The target is a DUF4258 domain-containing protein from Planctomycetales.

Target sequence (residues cited without a prefix): MQVIWNYEPGENVAHIEEHGLTVEDVEFVLENYESEGISHSSHRPCVFGYTPDQVYIIVVYDPIDENTVYPITAYEVAEP

Starting antibody Fv (heavy chain H:, light chain L:, each numbered sequentially): VH: EVQLVESGGGLIQPGGSLRLSCAASGLTVSKRGMSWVRQAPGKGLEWVSVLWNDDEPGYAGSVKGRFTISRDNSKNTLYLQMNSLRAEDTAVYYCARNSVMKGMQVWGQGTTVTVSS VL: DIQMTQSPSSLSASVGDRVTITCRASQSVSFLLNWYQQKPGKAPKLLIYAAKTLQSGVPSRFSGSGSGTDFTLTISSLQPEDFATYYCQQSYNFLGYTFGPGTKVDIK

Computed backbone of the complex, before any changes:
Amino acid sequence: MQVIWNYEPGENVAHIEEHGLTVEDVEFVLENYESEGISHSSHRPCVFGYTPDQVYIIVVYDPIDENTVYPITAYEVAEP
Amino acid sequence: EVQLVESGGGLIQPGGSLRLSCAASGLTVSKRGMSWVRQAPGKGLEWVSVLWNDDEPGYAGSVKGRFTISRDNSKNTLYLQMNSLRAEDTAVYYCARNSVMKGMQVWGQGTTVTVSS
Amino acid sequence: DIQMTQSPSSLSASVGDRVTITCRASQSVSFLLNWYQQKPGKAPKLLIYAAKTLQSGVPSRFSGSGSGTDFTLTISSLQPEDFATYYCQQSYNFLGYTFGPGTKVDIK
């Protein structure tokens, strides 16, 4: 799976870093998620899972092609 | 082994109600999308409803307001509550497990609903 | 709703023939287009997802192509077990899927 990151200010890397997460955290969850869903607010697909440091997060993303995603945002959520 | 088994079909009069069940084994109904798809006799496939792990459902326009999709995680079972049934709801009803990017990969055998006077 | 059409509605073909089925969406569905095979009395079986990716266990004679609104399923050399009805399905709207009407492939 390829993940598209934009390092410009105000883009997706900045959004996840505002929540204390790294690109490595998000990539790990995209490859090792527990569950899939649809974001209630944006109707985008999302995945839920644990970072390597065992933080439970949501990753909201856009599918780009069969092997590529663009993360919109990611943040810690309550465990199920 | 992954299996989906539908049940609860039968003969019902127009205006009646029926609840279908889809019992899952080898997969967890709350972790991926779950859909109902129906097929009227001699006709094509028609998607009916989907439920995701955050409980946001989708419905086909032809059933919206009459059908309700739900699940019971403790029983690992998906449901379809069908109210105000009509003759055009006569079909085989399949449940299927779907993924955002990989389609409906697992299907049950179907359960038959017949709506007739 | 995203409306899906398929062409042809039916066809007759011989074993060994190359078969092409097309699917058109009323608006772009990007790459989120799946193909299913169904035989009489059986549940549908996923063949291709994401327009062109073969599902595990599907023979390589099946292939998919296209993006946006126009998609094609091709069977390079038809086999006896390929006589079935084929459906496309968009999954671009994650809360509102639609199937095409189906293409029946019969023995000539």
């Amino acid at each position: 799976m390829q993940v598209i990151w934009n390092y410009e200010p105000g883009e997706n890397v900045a959004h996840i870093e505002e929540h204390g997460l790294t690109v490595e955290d998000v990539e790990f969850v995209l490859e090792n998620y527990e569950s899939e869903g649809i974001s209630h607010s944006s109707h985008r697909p999302c995945v839920f899972g644990y970072t390597p440091d065992q933080v439970y997060i949501i990753v909201v993303y856009d599918p780009i092609d069969e092997n590529t995603v663009y993360p919109i945002t990611a943040y810690e959520v309550a465990e199920p | 082994e992954v299996q989906l088994v539908e049940s609860g079909g039968g003969l019902i009069q127009p205006g009646g109600s029926l609840r279908l069940s889809c019992a899952a084994s080898g997969l967890t109904v709350s972790k991926r999308g779950m859909s109902w798809v129906r097929q009227a006799p001699g006709k094509g496939l028609e998607w009916v409803s989907v439920l995701w792990n955050d409980d946001e459902p989708g419905y086909a326009g032809s059933v919206k307001g009459r059908f309700t999709i739900s699940r019971d995680n403790s029983k690992n079972t998906l449901y379809l509550q069908m109210n105000s049934l009509r003759a055009e709801d006569t079909a085989v009803y399949y449940c299927a497990r779907n993924s955002v990017m990989k389609g409906m990969q697992v299907w049950g055998q179907g359960t038959t609903v017949t709506v007739s006077s | 709703d995203i409306q899906m059409t398929q062409s042809p509605s039916s066809l007759s073909a011989s074993v060994g023939d190359r078969v092409t089925i097309t699917c058109r969406a009323s608006q772009s569905v990007s790459f989120l287009l799946n193909w299913y095979q169904q035989k009489p009395g059986k549940a549908p079986k996923l063949l291709i997802y994401a327009a062109k990716t073969l599902q595990s266990g599907v023979p390589s004679r099946f292939s998919g192509s296209g993006s946006g609104t126009d998609f094609t399923l091709t069977i390079s050399s038809l086999q006896p077990e390929d006589f079935a009805t084929y459906y496309c399905q968009q999954s671009y709207n994650f809360l509102g899927y639609t199937f095409g009407p189906g293409t029946k492939v019969d023995i000539k």

None of these binders has been made or assayed; all structures and binding effects are computed predictions.

## Step 1. L:F94I

The replacement L:F94I lowers predicted affinity, so the starting design remains the template. Isoleucine still meets I38 and P45, but hydrogen bonds from H:N53 to S35 and H:E56 to H40 disappear, as does the contact of H:D54 with I38. The aromatic ring may help seat the neighbouring heavy-chain loop.

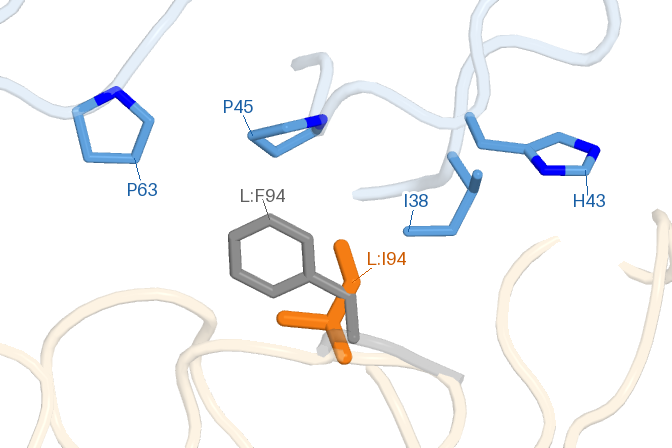
L:F94I near I38, H43, P45 and P63, with the old side chain gray, the new one orange and target residues blue. These views use one predicted model apiece and draw its polar contacts as dashes; the discussion ignores those that don't recur across predictions.

## Step 2. H:N53G

Predicted affinity increases with H:N53G, which enters the template. In CDR-H2, asparagine hydrogen-bonds to S35 and touches F48, whereas glycine forms a backbone-to-backbone hydrogen bond with E36. H:D54 now reaches G37 and the I38 backbone, although H:K31 and H:R32 lose polar links to E34. Removing the side chain probably lets the loop lie closer to this target strand.

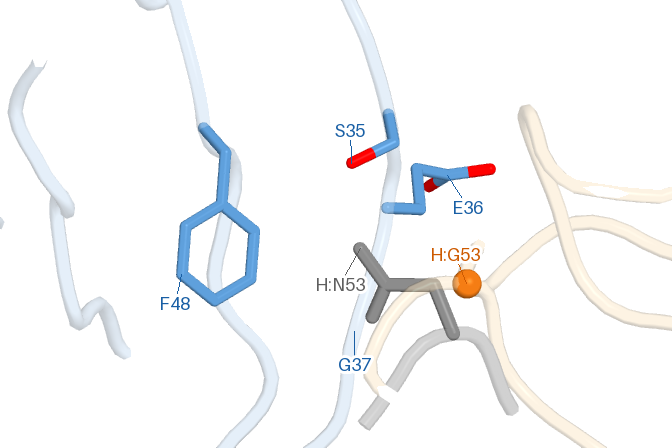
H:N53G beside S35, E36, G37 and F48.

## Step 3. H:R32P

H:R32P leaves predicted affinity essentially unchanged and is not retained. The CDR-H1 arginine makes a hydrogen bond to Y33 and a salt bridge to E36, while proline only grazes E36. Those bonds may add little, or a new contact between H:K31 and Y33 may compensate.

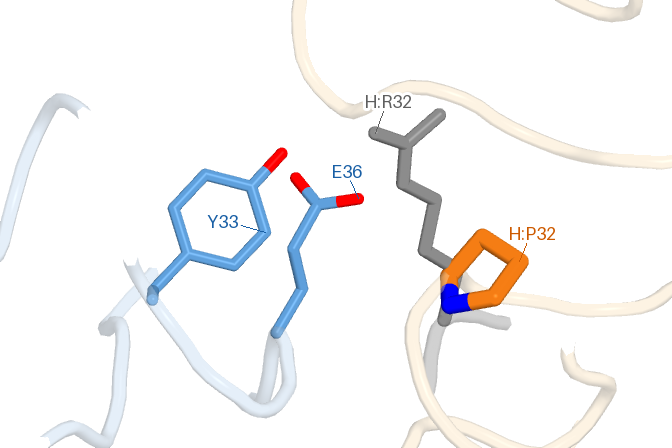
H:R32P with Y33 and E36.

## Step 4. H:S99I

With H:S99I, predicted affinity is much lower, and the template stands. Serine, in CDR-H3, is only just within reach of E36. The variant cannot be placed reliably on the target, so its contacts are unknown, but a branched, nonpolar side chain may be a poor neighbour for that carboxylate.

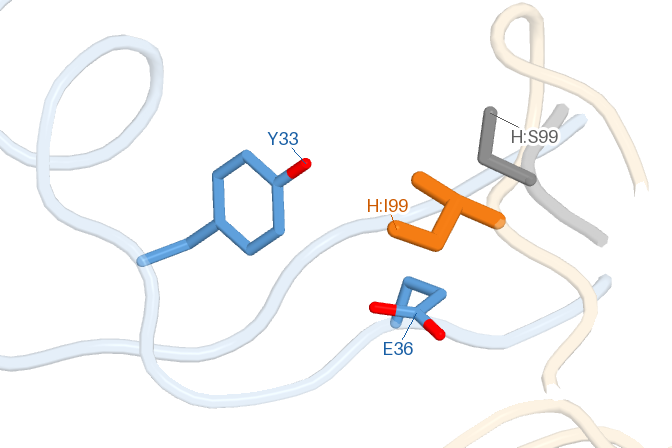
H:S99I near Y33 and E36.

## Step 5. H:D54R, L:F31K and L:F94L

Together, H:D54R, L:F31K and L:F94L sharply decrease predicted affinity and are discarded. H:R54 keeps F48 but loses G37 and the hydrogen bond to the I38 backbone. In CDR-L1, L:F31 spans P63, I64 and D65, whereas lysine reaches only D65. L:L94 preserves contact with I38 and P45. The losses at H:54 and L:31 are plausible causes, but neither is isolated.

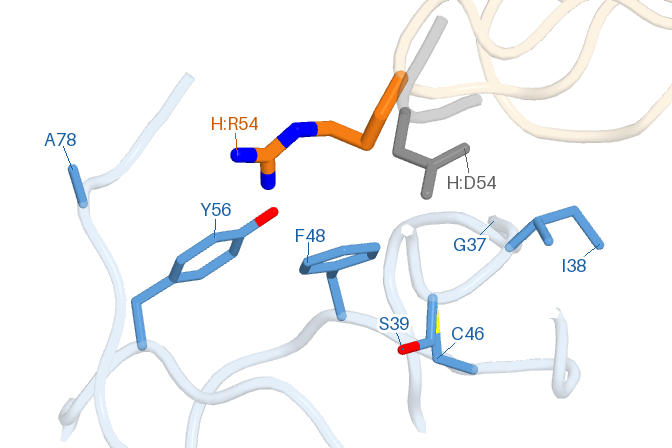
H:D54R with nearby target residues, including G37, I38 and F48.

## Step 6. L:L95F

Predicted affinity is far lower after L:L95F, so the template keeps leucine. This CDR-L3 residue rests against I38 and H43, and phenylalanine retains only I38. The salt bridge from H:R32 to E36 also breaks, suggesting that the larger ring shifts the wider interface.

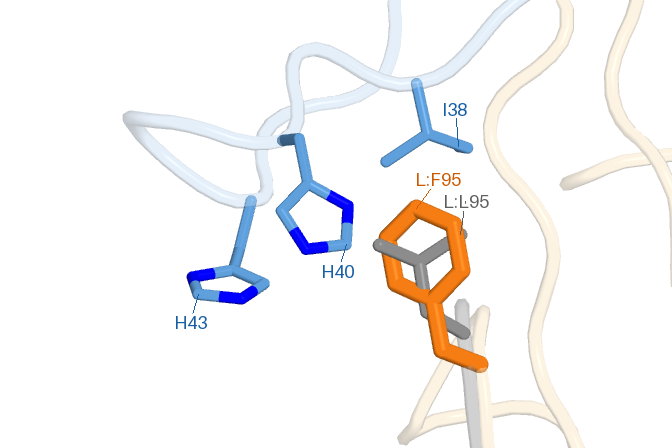
L:L95F beside I38, H40 and H43.

## Step 7. H:D54L

H:D54L gives lower predicted affinity and is dropped. Like arginine, leucine touches F48 but gives up G37 and the bond to the I38 backbone. The H:R32 salt bridge is again lost. A short side chain able to hydrogen-bond with the strand appears to suit this site better than a hydrophobic one.

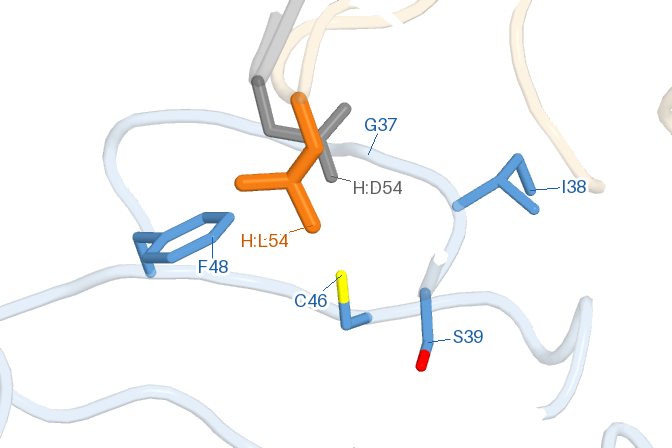
H:D54L among G37, I38, S39, C46 and F48.

## Step 8. H:G53Y, H:V100M and L:A50Y

Combining H:G53Y, H:V100M and L:A50Y greatly decreases predicted affinity, leaving the template as it is. In the template, H:G53 bonds to the E36 backbone, H:V100 sits against P45 and L:A50 brushes E66. No dependable binding geometry emerges for the variant. Every replacement adds bulk, so crowding is possible, but it cannot be traced to one site.

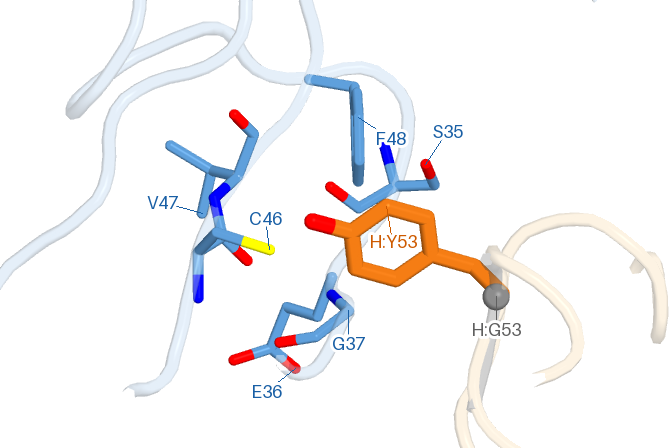
H:G53Y, overlaid on the template's pose, near S35, E36, G37 and F48.

## Step 9. H:R32S, L:F31L and L:A50I

Predicted affinity decreases with H:R32S, L:F31L and L:A50I, and none is kept. H:S32 hydrogen-bonds to E36 but lacks arginine's salt bridge and its bond to Y33. L:L31 holds D65 while losing P63 and I64, and L:I50 in CDR-L2 meets E66 more fully than alanine. Since proline is tolerated at H:32, loss of the L:F31 ring is a reasonable, unproven explanation.

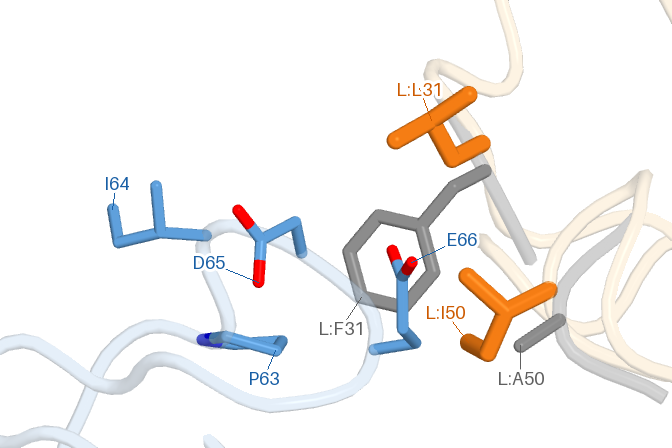
L:F31L and L:A50I alongside P63, I64, D65 and E66.

## Step 10. H:G53D, L:F94H and L:L95I

The variant carrying H:G53D, L:F94H and L:L95I has much lower predicted affinity and is set aside. H:D53 trades the backbone bond with E36 for a hydrogen bond to S35, resembling the original asparagine, and H:D54 loses G37 and F48. L:H94 no longer reaches P45, nor L:I95 I38. Both the strand pairing and the hydrophobic packing seem to suffer, in unknown proportions.

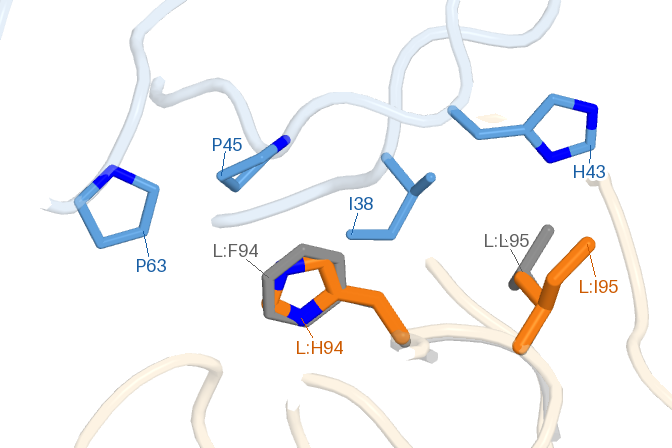
L:F94H and L:L95I with I38, H43, P45 and P63.

## Step 11. H:W52S

H:W52S decreases predicted affinity steeply, and tryptophan stays in the template. Its broad ring lies along E36, G37 and I38, a surface that serine is probably too small to cover. The variant's position on the target is too uncertain for contacts to be assigned.

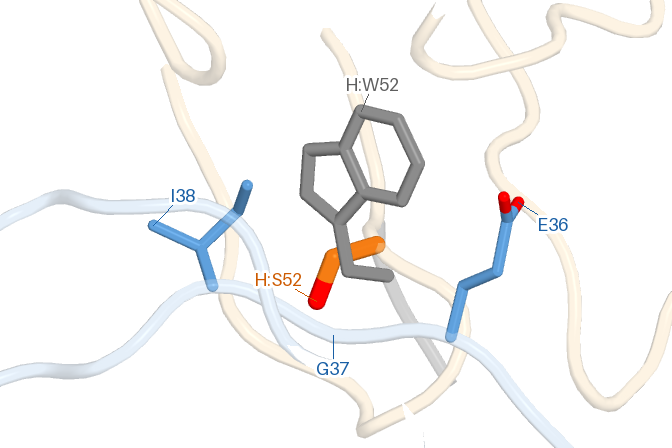
H:W52S next to E36, G37 and I38.

## Step 12. H:S99A, H:V100Q and L:T53S

With H:S99A, H:V100Q and L:T53S, predicted affinity is lower, and the template is unchanged. H:Q100 keeps P45, touches E36 and adds hydrogen bonds to Y61 and the backbones of G37 and C46. However, H:A99 loses serine's marginal contact with E36, L:S53 lacks threonine's hydrogen bond to E66, and the H:R32 salt bridge disappears. The new bonds may not repay these losses and the cost of removing glutamine from water.

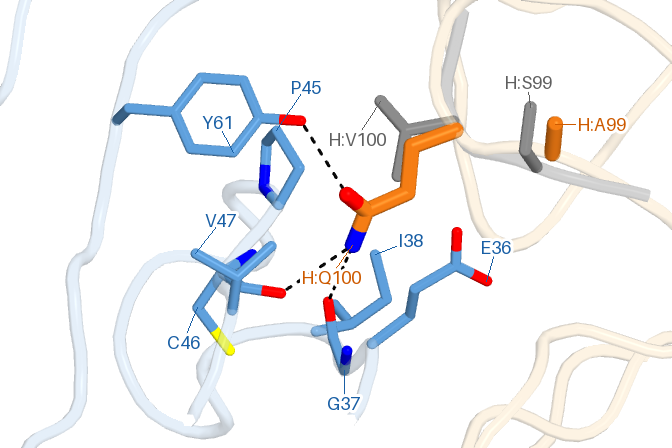
H:V100Q and H:S99A near E36, G37, P45, C46 and Y61.

## Step 13. L:T53I

Predicted affinity is about the same with L:T53I, which is not carried forward. Isoleucine leans against E66 where threonine hydrogen-bonds to it, suggesting that either kind of contact serves here.

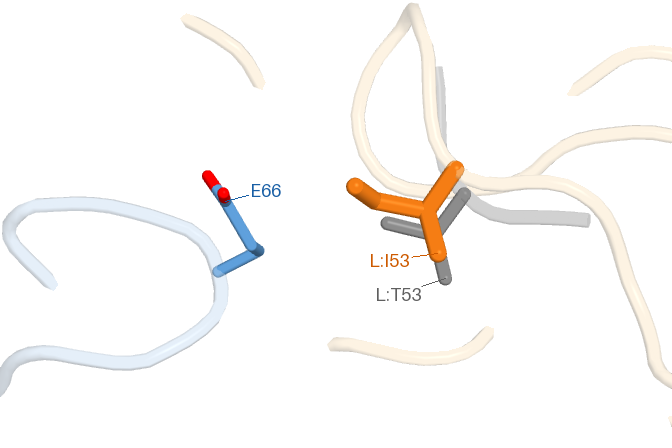
L:T53I beside E66.

## Step 14. H:D54N

H:D54N yields higher predicted affinity and joins H:N53G in the template. Asparagine keeps aspartate's contacts with G37, F48 and the I38 backbone, so these do not explain the gain. Removing a negative charge near an acidic target, while preserving shape and hydrogen bonding, may be responsible.

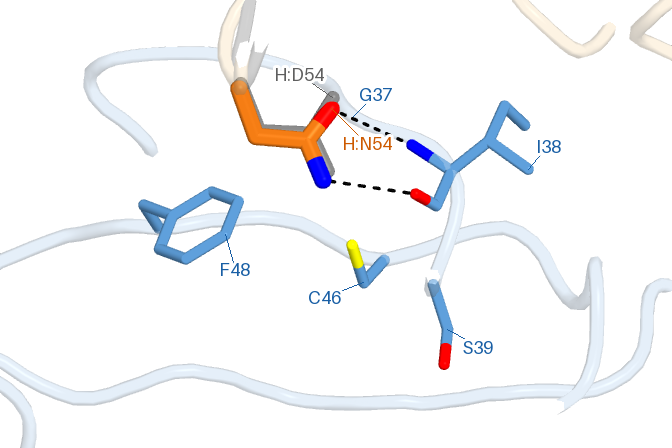
H:D54N among G37, I38, S39, C46 and F48.

## Step 15. H:R32H, H:S99R and L:F94Y

When H:R32H, H:S99R and L:F94Y are introduced together, predicted affinity increases, and all enter the template. The salt bridge to E36 passes from H:32 to H:R99, which also hydrogen-bonds to Y33. H:H32 stays against Y33 and E36 and adds its own bond to Y33, while L:Y94 maintains contact with I38 and P45. The richer network around Y33 and E36 may account for the gain, although no replacement is tested alone.

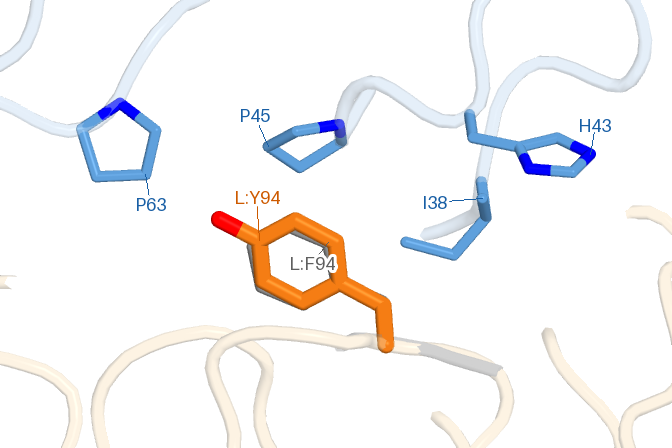
L:F94Y near I38, H43, P45 and P63.

## Final design

The best design is the template from step 15, whose predicted affinity is much higher than that of the starting Fv. It carries H:R32H, H:N53G, H:D54N, H:S99R and L:F94Y, and its interface is modelled with confidence.

Final sequence: VH: EVQLVESGGGLIQPGGSLRLSCAASGLTVSKHGMSWVRQAPGKGLEWVSVLWGNDEPGYAGSVKGRFTISRDNSKNTLYLQMNSLRAEDTAVYYCARNRVMKGMQVWGQGTTVTVSS VL: DIQMTQSPSSLSASVGDRVTITCRASQSVSFLLNWYQQKPGKAPKLLIYAAKTLQSGVPSRFSGSGSGTDFTLTISSLQPEDFATYYCQQSYNYLGYTFGPGTKVDIK

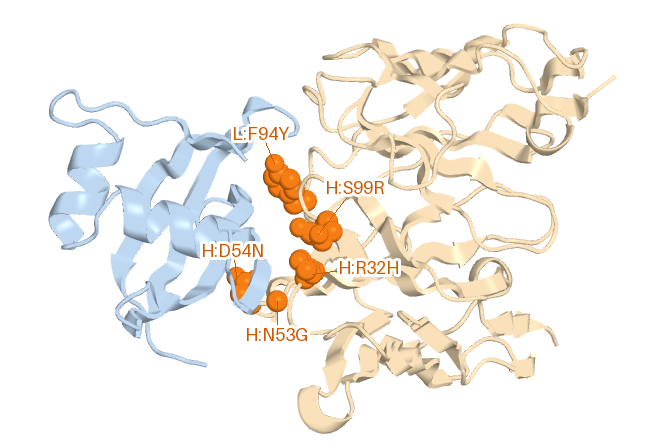
The whole final complex, with the target pale blue, the binder pale orange and side chains that differ from the start as orange spheres.

## What the predictions favor

The predictions favor a binder that lies closely along the target strand from E36 to I38. This calls for a large aromatic at H:52, glycine at H:53 and a short, preferably neutral hydrogen-bonding side chain at H:54, with the backbones of H:K31 and H:G53 bonding to that of E36. Around Y33 and E36, histidine at H:32 and arginine at H:99 are favored, though only in combination with each other and L:Y94 is there evidence for them.

Hydrophobic packing completes the interface: an aromatic at L:94 against I38 and P45, leucine at L:95 against I38 and H43, and probably valine at H:100 and phenylalanine at L:31. H:E56 at H40 and H:M101 at P63, E66 and V69 also make contact but are never varied.

Single replacements to avoid, on these predictions, are serine at H:52, leucine at H:54, isoleucine at H:99 or L:94, and phenylalanine at L:95. Every side chain tried at H:53 also accompanies lower predicted affinity than glycine. Extra hydrogen bonds, such as those of H:Q100, do not by themselves ensure a predicted gain.